Student: The target is the copper chaperone CopZ from Arachnia propionica. Two sequences to start from.
Target: MKTDYAVAGMTCGHCASHVTEEIQTIKGVKSVSVDWESGRMVIESDEKIPFDAVVEAVAEAGDYTVKEA
Starting binder: SEAERIFRRLAAAEDEHQVRRGFAELIQLGVSDREYTILRRYLRETLAAIRRLPREGRPGEIPRVNRALIEEMRAELA

In silico complex, binder last:
């Protein structure tokens, strides 16, 4: 399944790279796509990733916030 | 083994990017919930230790920090 998120605060491709790397450390994430210009993030997984895990990963990547889209 | 190659790469990591990638690779090998909890904790500890290093010497000190924490982590995973 693919789940859409909105990430606010990213200003460059390095920001998206950090978010991508943190999301990839979550157990169960098969792939992740981050577009820093739109703020769109899509996570592919067999089961929905707990939203609090996504929030934690985004906060670890930097001064960003995330909502489910 | 693939895990041993990743452990060696983590020990040689020179920045936070390489650290995150190494931990992600370990987790993606397929880990139990117990192993995942341990790996998440050591990921946080390693990043925190790197962030406490002086900026001027940080890249040179990161492999030293990593080796110590990786040794502890491997013992706990066993």
Which contacts form and how well each design binds are both computed estimates; none of it has been measured in a lab.

Student: The first design puts glutamate in place of the binder's Arg8, in helix 1. Arg8 has no steady contact with the target. Does this change give the binder better affinity than the parent has?

Tutor: Yes, better predicted affinity, so Glu8 is carried forward into the new parent. The new side chain doesn't touch the target steadily either. The swap reverses a charge away from the interface, and the contacts don't explain why that helps.

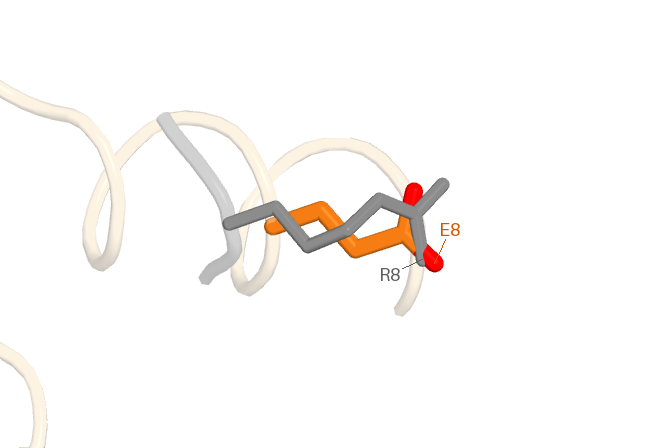
Close-up of glutamate in place of the binder's Arg8, old side chain gray and new one orange, with no target residue close enough to be drawn. The close-ups each come from a single predicted structure, whose polar contacts are dashed; the description keeps to bonds found in a majority of the models.

Student: Next, three changes together: tyrosine in place of Ala24, serine in place of Gln28 and glutamine in place of Val31. In the parent, Ala24 sits in helix 2 against the target's Gln24 and Thr25. Gln28, a turn further on, only grazes the target's Gln24 and Val29. Val31, in the loop after that helix, hydrogen-bonds through its backbone to the target's Lys27. With respect to the target, does this variant bind more tightly than the parent?

Tutor: No; binding is predicted to be far weaker, and the parent stays. The model no longer settles on one placement, so there are no new contacts to trust. Tyrosine is much bulkier than alanine and may not fit at 24, but the three changes can't be separated.

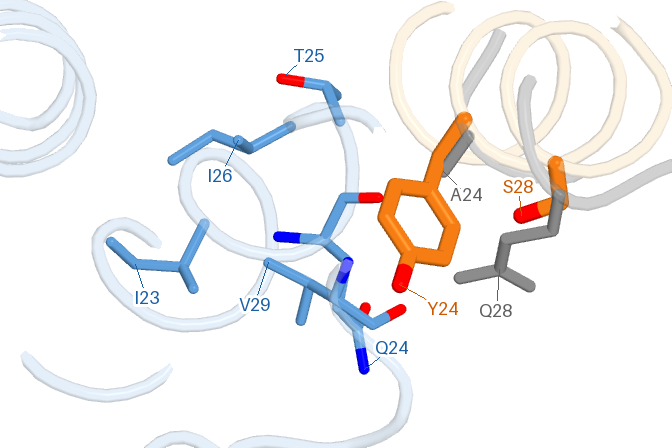
Close-up of tyrosine in place of the binder's Ala24 and serine in place of Gln28, modelled onto the parent's pose, near the target's Ile23, Gln24, Thr25, Ile26 and Val29.

Student: Now tyrosine in place of Ile27, asparagine in place of Arg40 and histidine in place of Arg44. Ile27, in helix 2, lies against the target's Thr25 and Lys27. Arg40, in helix 3, hydrogen-bonds to Thr25, both its backbone and its side chain. Arg44, a turn along, forms salt bridges with the target's Glu22 and Glu60. Is binding gained or reduced?

Tutor: Reduced, by a large predicted margin, so the parent is kept. Again the binder has no dependable placement. Two arginines are lost next to an acidic part of the target, which probably costs charge pairing, though the tyrosine may share the blame.

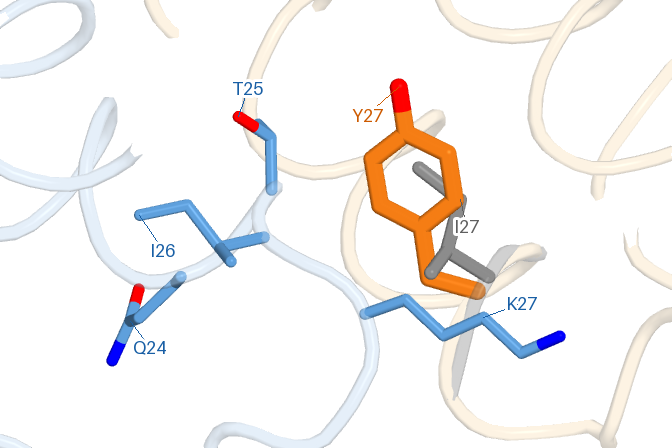
Close-up of tyrosine in place of the binder's Ile27, modelled onto the parent's pose, near the target's Gln24, Thr25, Ile26 and Lys27.

Student: A single change: tryptophan in place of Ser32, in the loop between helices 2 and 3. The serine makes only slight contact with the target's Lys27. Before I put it on the order sheet, tell me: does it hurt binding to the target?

Tutor: Yes, binding is predicted to suffer, plainly though not drastically, and the parent stands. The tryptophan finds no steady contact with the target at all. A large aromatic ring that gains nothing there is likely just a burden on the loop.

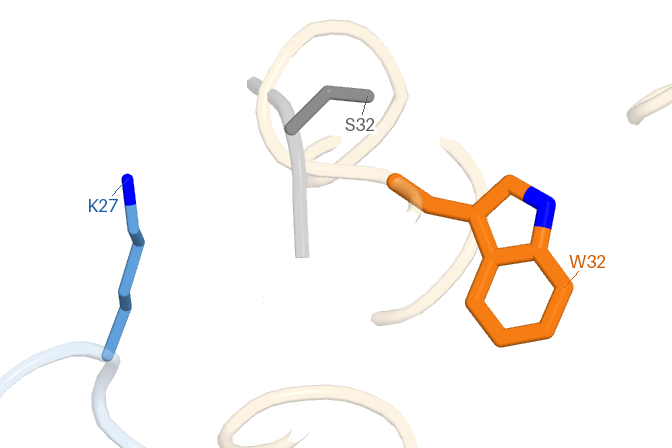
Close-up of tryptophan in place of the binder's Ser32, near the target's Lys27.

Student: Then lysine in place of Arg20, leucine in place of Ile27 and arginine in place of Gln28, all in helix 2. Arg20 lies against the target's Glu21 and Glu22 and forms salt bridges with both. Ile27 rests on Thr25 and Lys27, and Gln28 still only grazes the target. Any binding benefit?

Tutor: None; it's a predicted liability, of plain size, and the parent remains. Lys20 stays against both glutamates but keeps a salt bridge only with Glu22. Leu27 holds Thr25 and loses Lys27, while Arg28 merely brushes Gln24. Elsewhere, the binder's His17 gains contact with the target's His18, but Val31 loses its backbone hydrogen bond to Lys27, Ala24 its contact with Thr25, and Arg44 its salt bridge with Glu22. The thinner set of contacts fits the weaker prediction, without singling out one change.

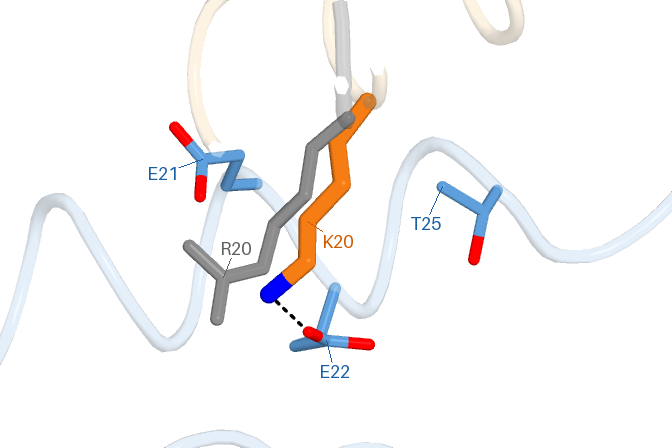
Close-up of lysine in place of the binder's Arg20, near the target's Glu21, Glu22 and Thr25.

Student: Next, glutamate in place of Ala24, asparagine in place of Leu43 and lysine in place of Arg44. Ala24 touches the target's Gln24 and Thr25. Leu43, in helix 3, also lies on Thr25, and Arg44 pairs with Glu22 and Glu60. Does this give better affinity than the parent?

Tutor: No, far poorer predicted affinity, and nothing is carried forward. The pose is too uncertain to read contacts from. Lysine keeps the positive charge at 44, so the likelier trouble is polar or charged groups replacing nonpolar Ala24 and Leu43, but that is only an inference from a combined design.

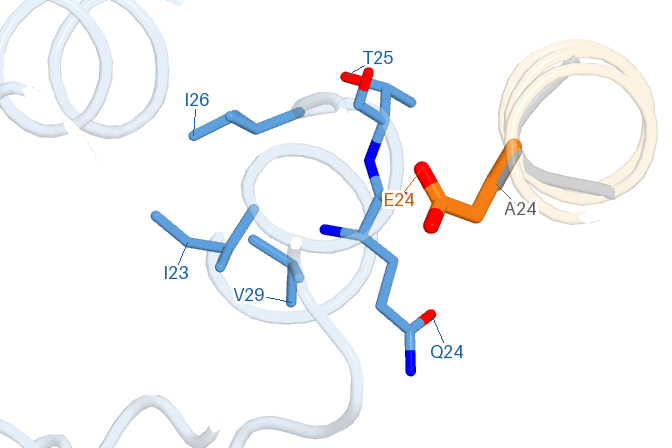
Close-up of glutamate in place of the binder's Ala24, modelled onto the parent's pose, near the target's Ile23, Gln24, Thr25, Ile26 and Val29.

Student: What about aspartate in place of Arg20, valine in place of Gln28 and alanine in place of Arg40? Arg20 has its salt bridges to Glu21 and Glu22, Gln28 has its slight touch, and Arg40 has its hydrogen bonds to Thr25. Does this variant bind more tightly than the parent?

Tutor: No; the prediction is much weaker binding, and the parent is unchanged. No reliable placement comes out of the model. Aspartate puts a negative charge where the target is already negative, so repulsion is a fair suspicion, though losing Arg40 could matter as well.

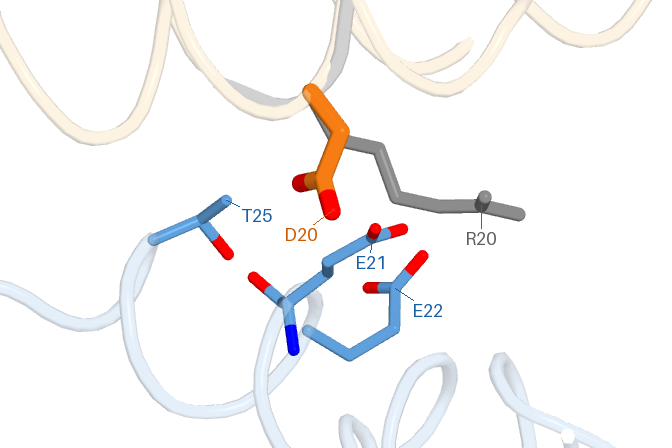
Close-up of aspartate in place of the binder's Arg20, modelled onto the parent's pose, near the target's Glu21, Glu22 and Thr25.

Student: Now glutamate in place of His17 and tyrosine in place of Leu47. His17, in helix 2, hydrogen-bonds to the target's Glu21 and lies against it. Leu47, in helix 3, has only marginal contact with Glu22. Is binding gained or reduced?

Tutor: Reduced, and heavily, by the prediction; the parent stays. The model can't place this binder with confidence. Glutamate facing the target's Glu21 would set like charges together, a likely part of the problem, but the tyrosine isn't tested apart from it.

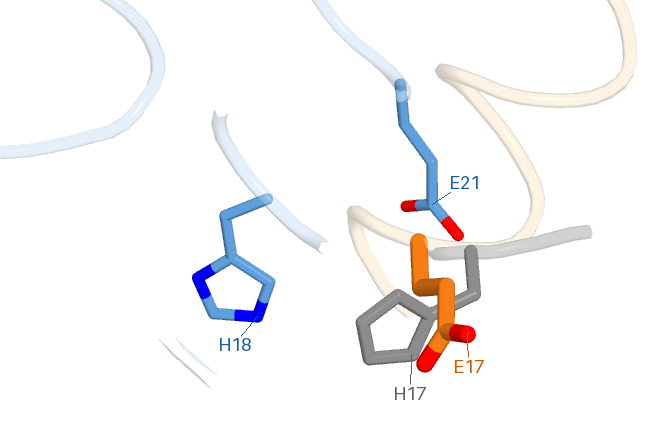
Close-up of glutamate in place of the binder's His17, near the target's His18 and Glu21.

Student: Position 17 again, this time lysine in place of His17, with glutamine in place of Val31 and histidine in place of Arg44. The old residues bond to Glu21, to Lys27 through the backbone, and to Glu22 and Glu60, in that order. Does this set of changes hurt binding to the target?

Tutor: Yes, binding is predicted to suffer badly, so the parent is kept. Once more there is no trustworthy pose. Lysine's charge should suit Glu21, so charge at 17 doesn't explain the loss; a weaker charge at 44 might, but the design doesn't isolate it.

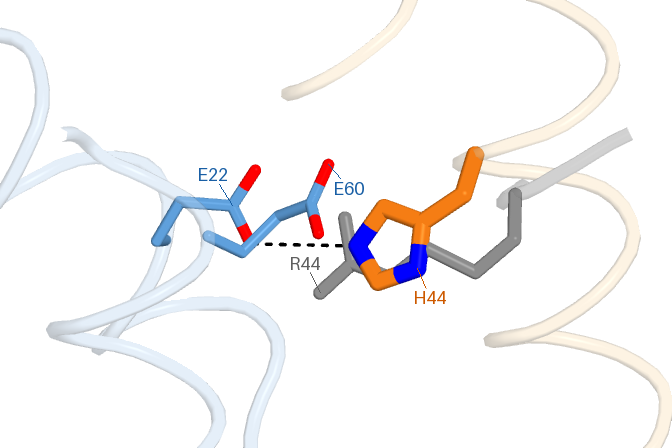
Close-up of histidine in place of the binder's Arg44, near the target's Glu22 and Glu60.

Student: Next, lysine in place of Arg20, alanine in place of Ile27 and phenylalanine in place of Arg51. Arg20 pairs with Glu21 and Glu22, Ile27 covers Thr25 and Lys27, and Arg51, far along helix 3, comes only lightly near Glu60. Any binding benefit?

Tutor: None; the predicted loss is large, and the parent holds. The binder's position can't be pinned down. Alanine is smaller than isoleucine and would cover less of Thr25 and Lys27, which may contribute, alongside the lost charge at 51.

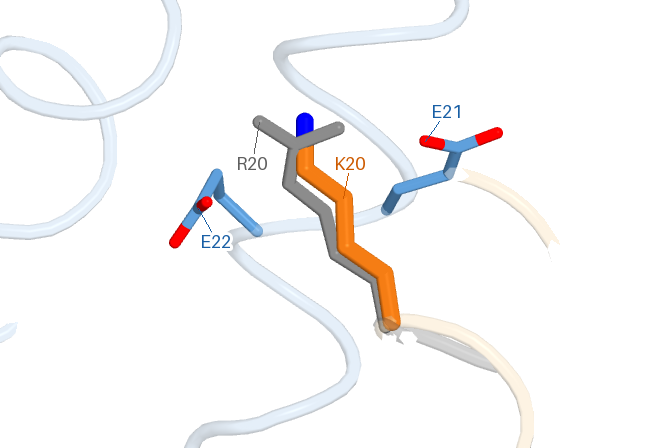
Close-up of lysine in place of the binder's Arg20, modelled onto the parent's pose, near the target's Glu21 and Glu22.

Student: One change alone: tyrosine in place of Arg44, which forms salt bridges with the target's Glu22 and Glu60 and lies against Glu60. Does it give the binder better affinity than the parent has?

Tutor: No, far poorer predicted affinity, and the parent remains. The model loses its confident placement, and here only one change can be responsible. Tyrosine has no positive charge to offer the glutamates, which is the probable reason.

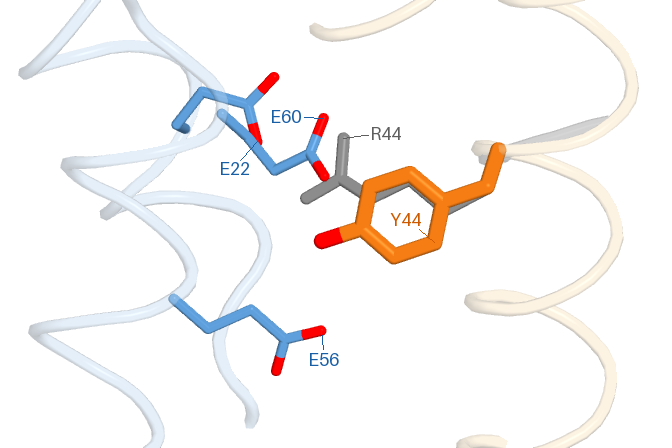
Close-up of tyrosine in place of the binder's Arg44, modelled onto the parent's pose, near the target's Glu22, Glu56 and Glu60.

Student: Then histidine in place of Gln28, which grazes Gln24 and Val29, and valine in place of Asn66, in helix 4 and clear of the target. With respect to the target, does this variant bind more tightly than the parent?

Tutor: Yes, it is predicted to bind more tightly, and both changes join the parent. His28 now hydrogen-bonds to the backbone of the target's Gln24 and Val29, while Val66 touches nothing there. The new hydrogen bonds are a plausible reason, though valine's share is unknown.

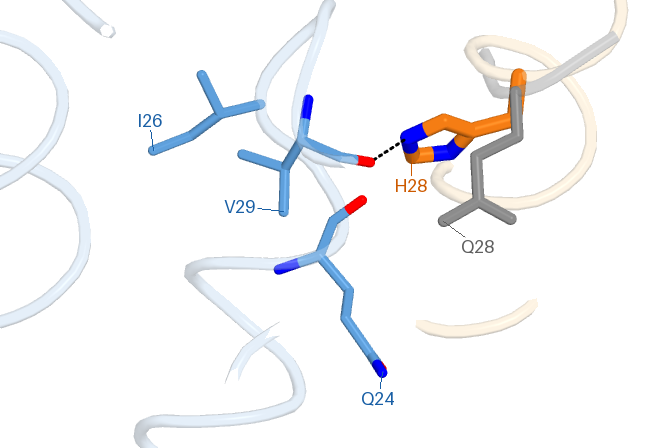
Close-up of histidine in place of the binder's Gln28, near the target's Gln24, Ile26 and Val29.

Student: From this parent, lysine in place of His28, with its new hydrogen bonds, and tyrosine in place of Leu43, which lies on Thr25. Is binding gained or reduced?

Tutor: Reduced, by a large predicted margin, so His28 and Leu43 stay. Lys28 drops those hydrogen bonds and just brushes the target's Lys30, a like charge. Tyr43 does gain a hydrogen bond to Glu22 and contact with Glu22 and Thr25. Yet Arg20 and Arg44 lose their salt bridges with Glu22, and Arg40 loses its own with Glu56. Those losses probably outweigh the tyrosine's gains.

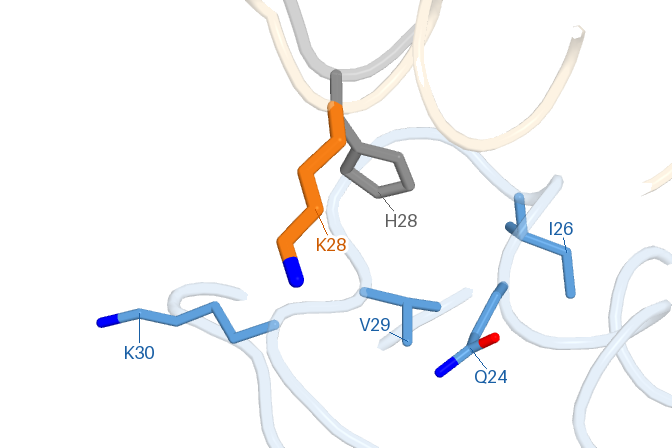
Close-up of lysine in place of the binder's His28, near the target's Gln24, Ile26, Val29 and Lys30.

Student: Three changes in helix 3: asparagine in place of Asp33, histidine in place of Arg40 and phenylalanine in place of Leu43. Asp33 forms a salt bridge with the target's Lys27. Arg40 hydrogen-bonds to Thr25 and pairs with Glu56, and Leu43 sits on Thr25. Does this hurt binding?

Tutor: Yes, severely, by the prediction, and the parent stands. No contacts can be read, since the pose is unsettled. Asparagine is neutral and can't form the salt bridge with Lys27, a likely cost, but not one that can be separated from the other two changes.

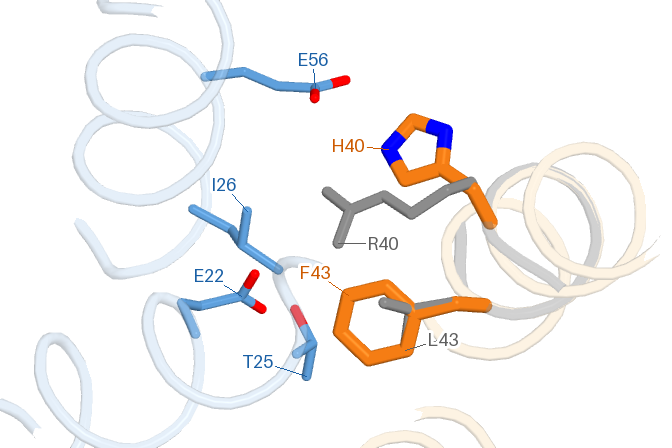
Close-up of histidine in place of the binder's Arg40 and phenylalanine in place of Leu43, modelled onto the parent's pose, near the target's Glu22, Thr25, Ile26 and Glu56.

Student: Histidine in place of Arg20, on its own. The arginine lies against Glu21 and Glu22 and forms salt bridges with both. Any binding benefit?

Tutor: None; it's a plain predicted loss, and Arg20 is kept. His20 still lies against both glutamates and hydrogen-bonds to Glu22, but the salt bridges are gone. His28 also loses its hydrogen bond to Gln24's backbone, and Arg40 its salt bridge with Glu56. Histidine is usually less positively charged than arginine, which suits this acidic spot less well.

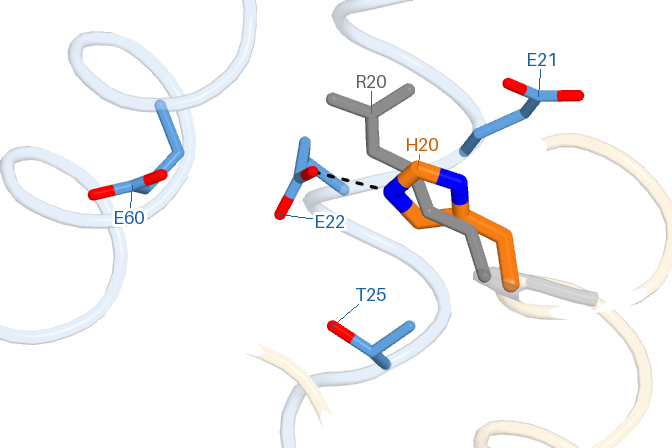
Close-up of histidine in place of the binder's Arg20, near the target's Glu21, Glu22, Thr25 and Glu60.

Student: Another single change: arginine in place of Tyr36, in helix 3. The tyrosine hydrogen-bonds to the backbone of the target's Lys27 and lies against that residue. Does it give better affinity than the parent?

Tutor: No, far poorer predicted affinity, so Tyr36 stays. The model finds no confident placement. Arginine would bring a positive charge up to the positive Lys27, and that repulsion is a likely cause.

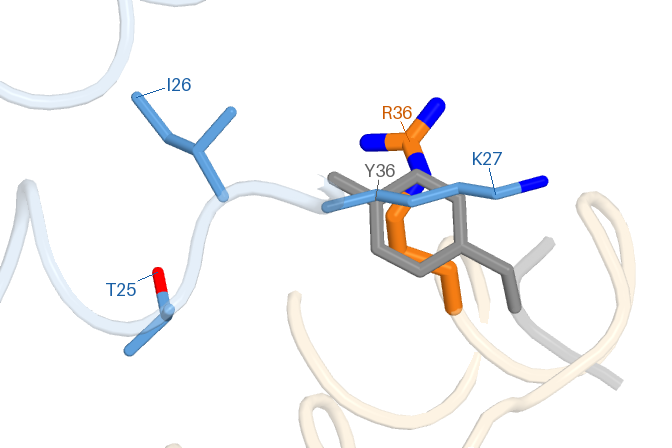
Close-up of arginine in place of the binder's Tyr36, near the target's Thr25, Ile26 and Lys27.

Student: And threonine in place of Glu14, in a loop, arginine in place of Pro54, in helix 3, and alanine in place of Pro63, in helix 4? None of the old residues steadily touches the target. Does this variant bind more tightly than the parent?

Tutor: Yes, tighter binding is predicted, and all three changes are adopted. None of the new residues reaches the target steadily either, so the contacts don't explain the gain, and no one change can claim it.

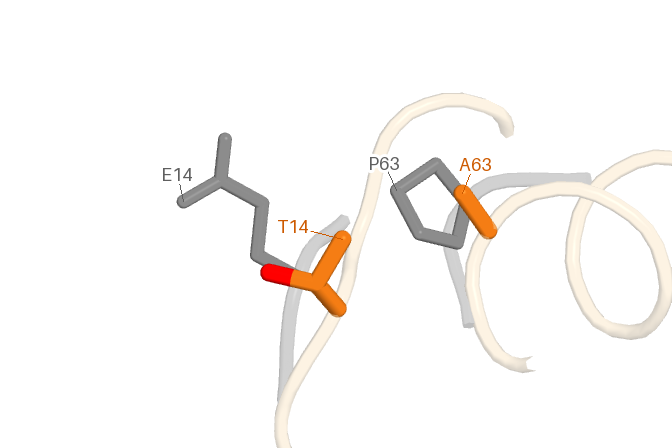
Close-up of threonine in place of the binder's Glu14 and alanine in place of Pro63, with no target residue close enough to be drawn.

Student: So which design ends up best?

Tutor: That one. It also carries Glu8, His28 and Val66, and its predicted binding is far better than the starting binder's.
Best binder: SEAERIFERLAAATDEHQVRRGFAELIHLGVSDREYTILRRYLRETLAAIRRLRREGRPGEIARVVRALIEEMRAELA

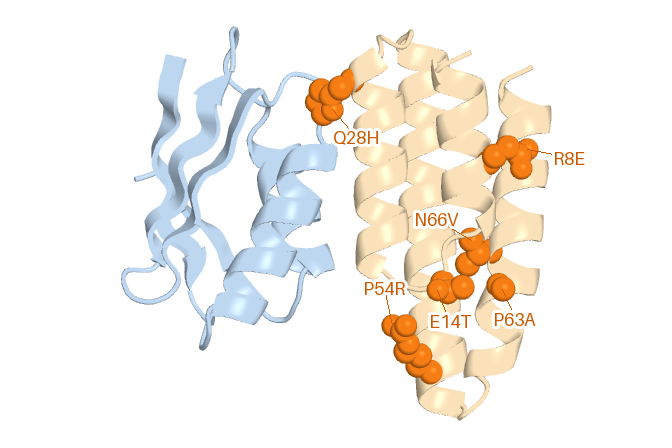
The whole final complex, target pale blue and binder pale orange, with the side chains that differ from the start as orange spheres.

Student: What does this target want from a binder, then?

Tutor: The predictions favor positive charge facing the target's glutamates. Arg20 meets Glu21 and Glu22, Arg44 and Arg40 meet Glu56, and Arg51 meets Glu60. The evidence is firmest at 20 and 44, where single changes to histidine and tyrosine lose ground. Lysine at either position appears only in weaker combined designs, so arginine is the safer choice.

Around the target's Lys27 the preference flips. Keep Tyr36, since arginine there fails by itself, and keep the negative Asp33, though that was tested only in company.

Facing Thr25, keep small Ala24 and the nonpolar Ile27 and Leu43. Every replacement tried at these three sits in a weaker design, always alongside other changes. The same caution covers His17, where both glutamate and lysine fall short, and Val31, whose backbone bonds to Lys27.

At 28, favor histidine, which can reach the target's backbone; serine, valine, arginine and lysine all appear in weaker designs. Avoid tryptophan at 32. Finally, don't ignore positions away from the interface: changes there accompany every predicted gain, even where the contacts can't say why.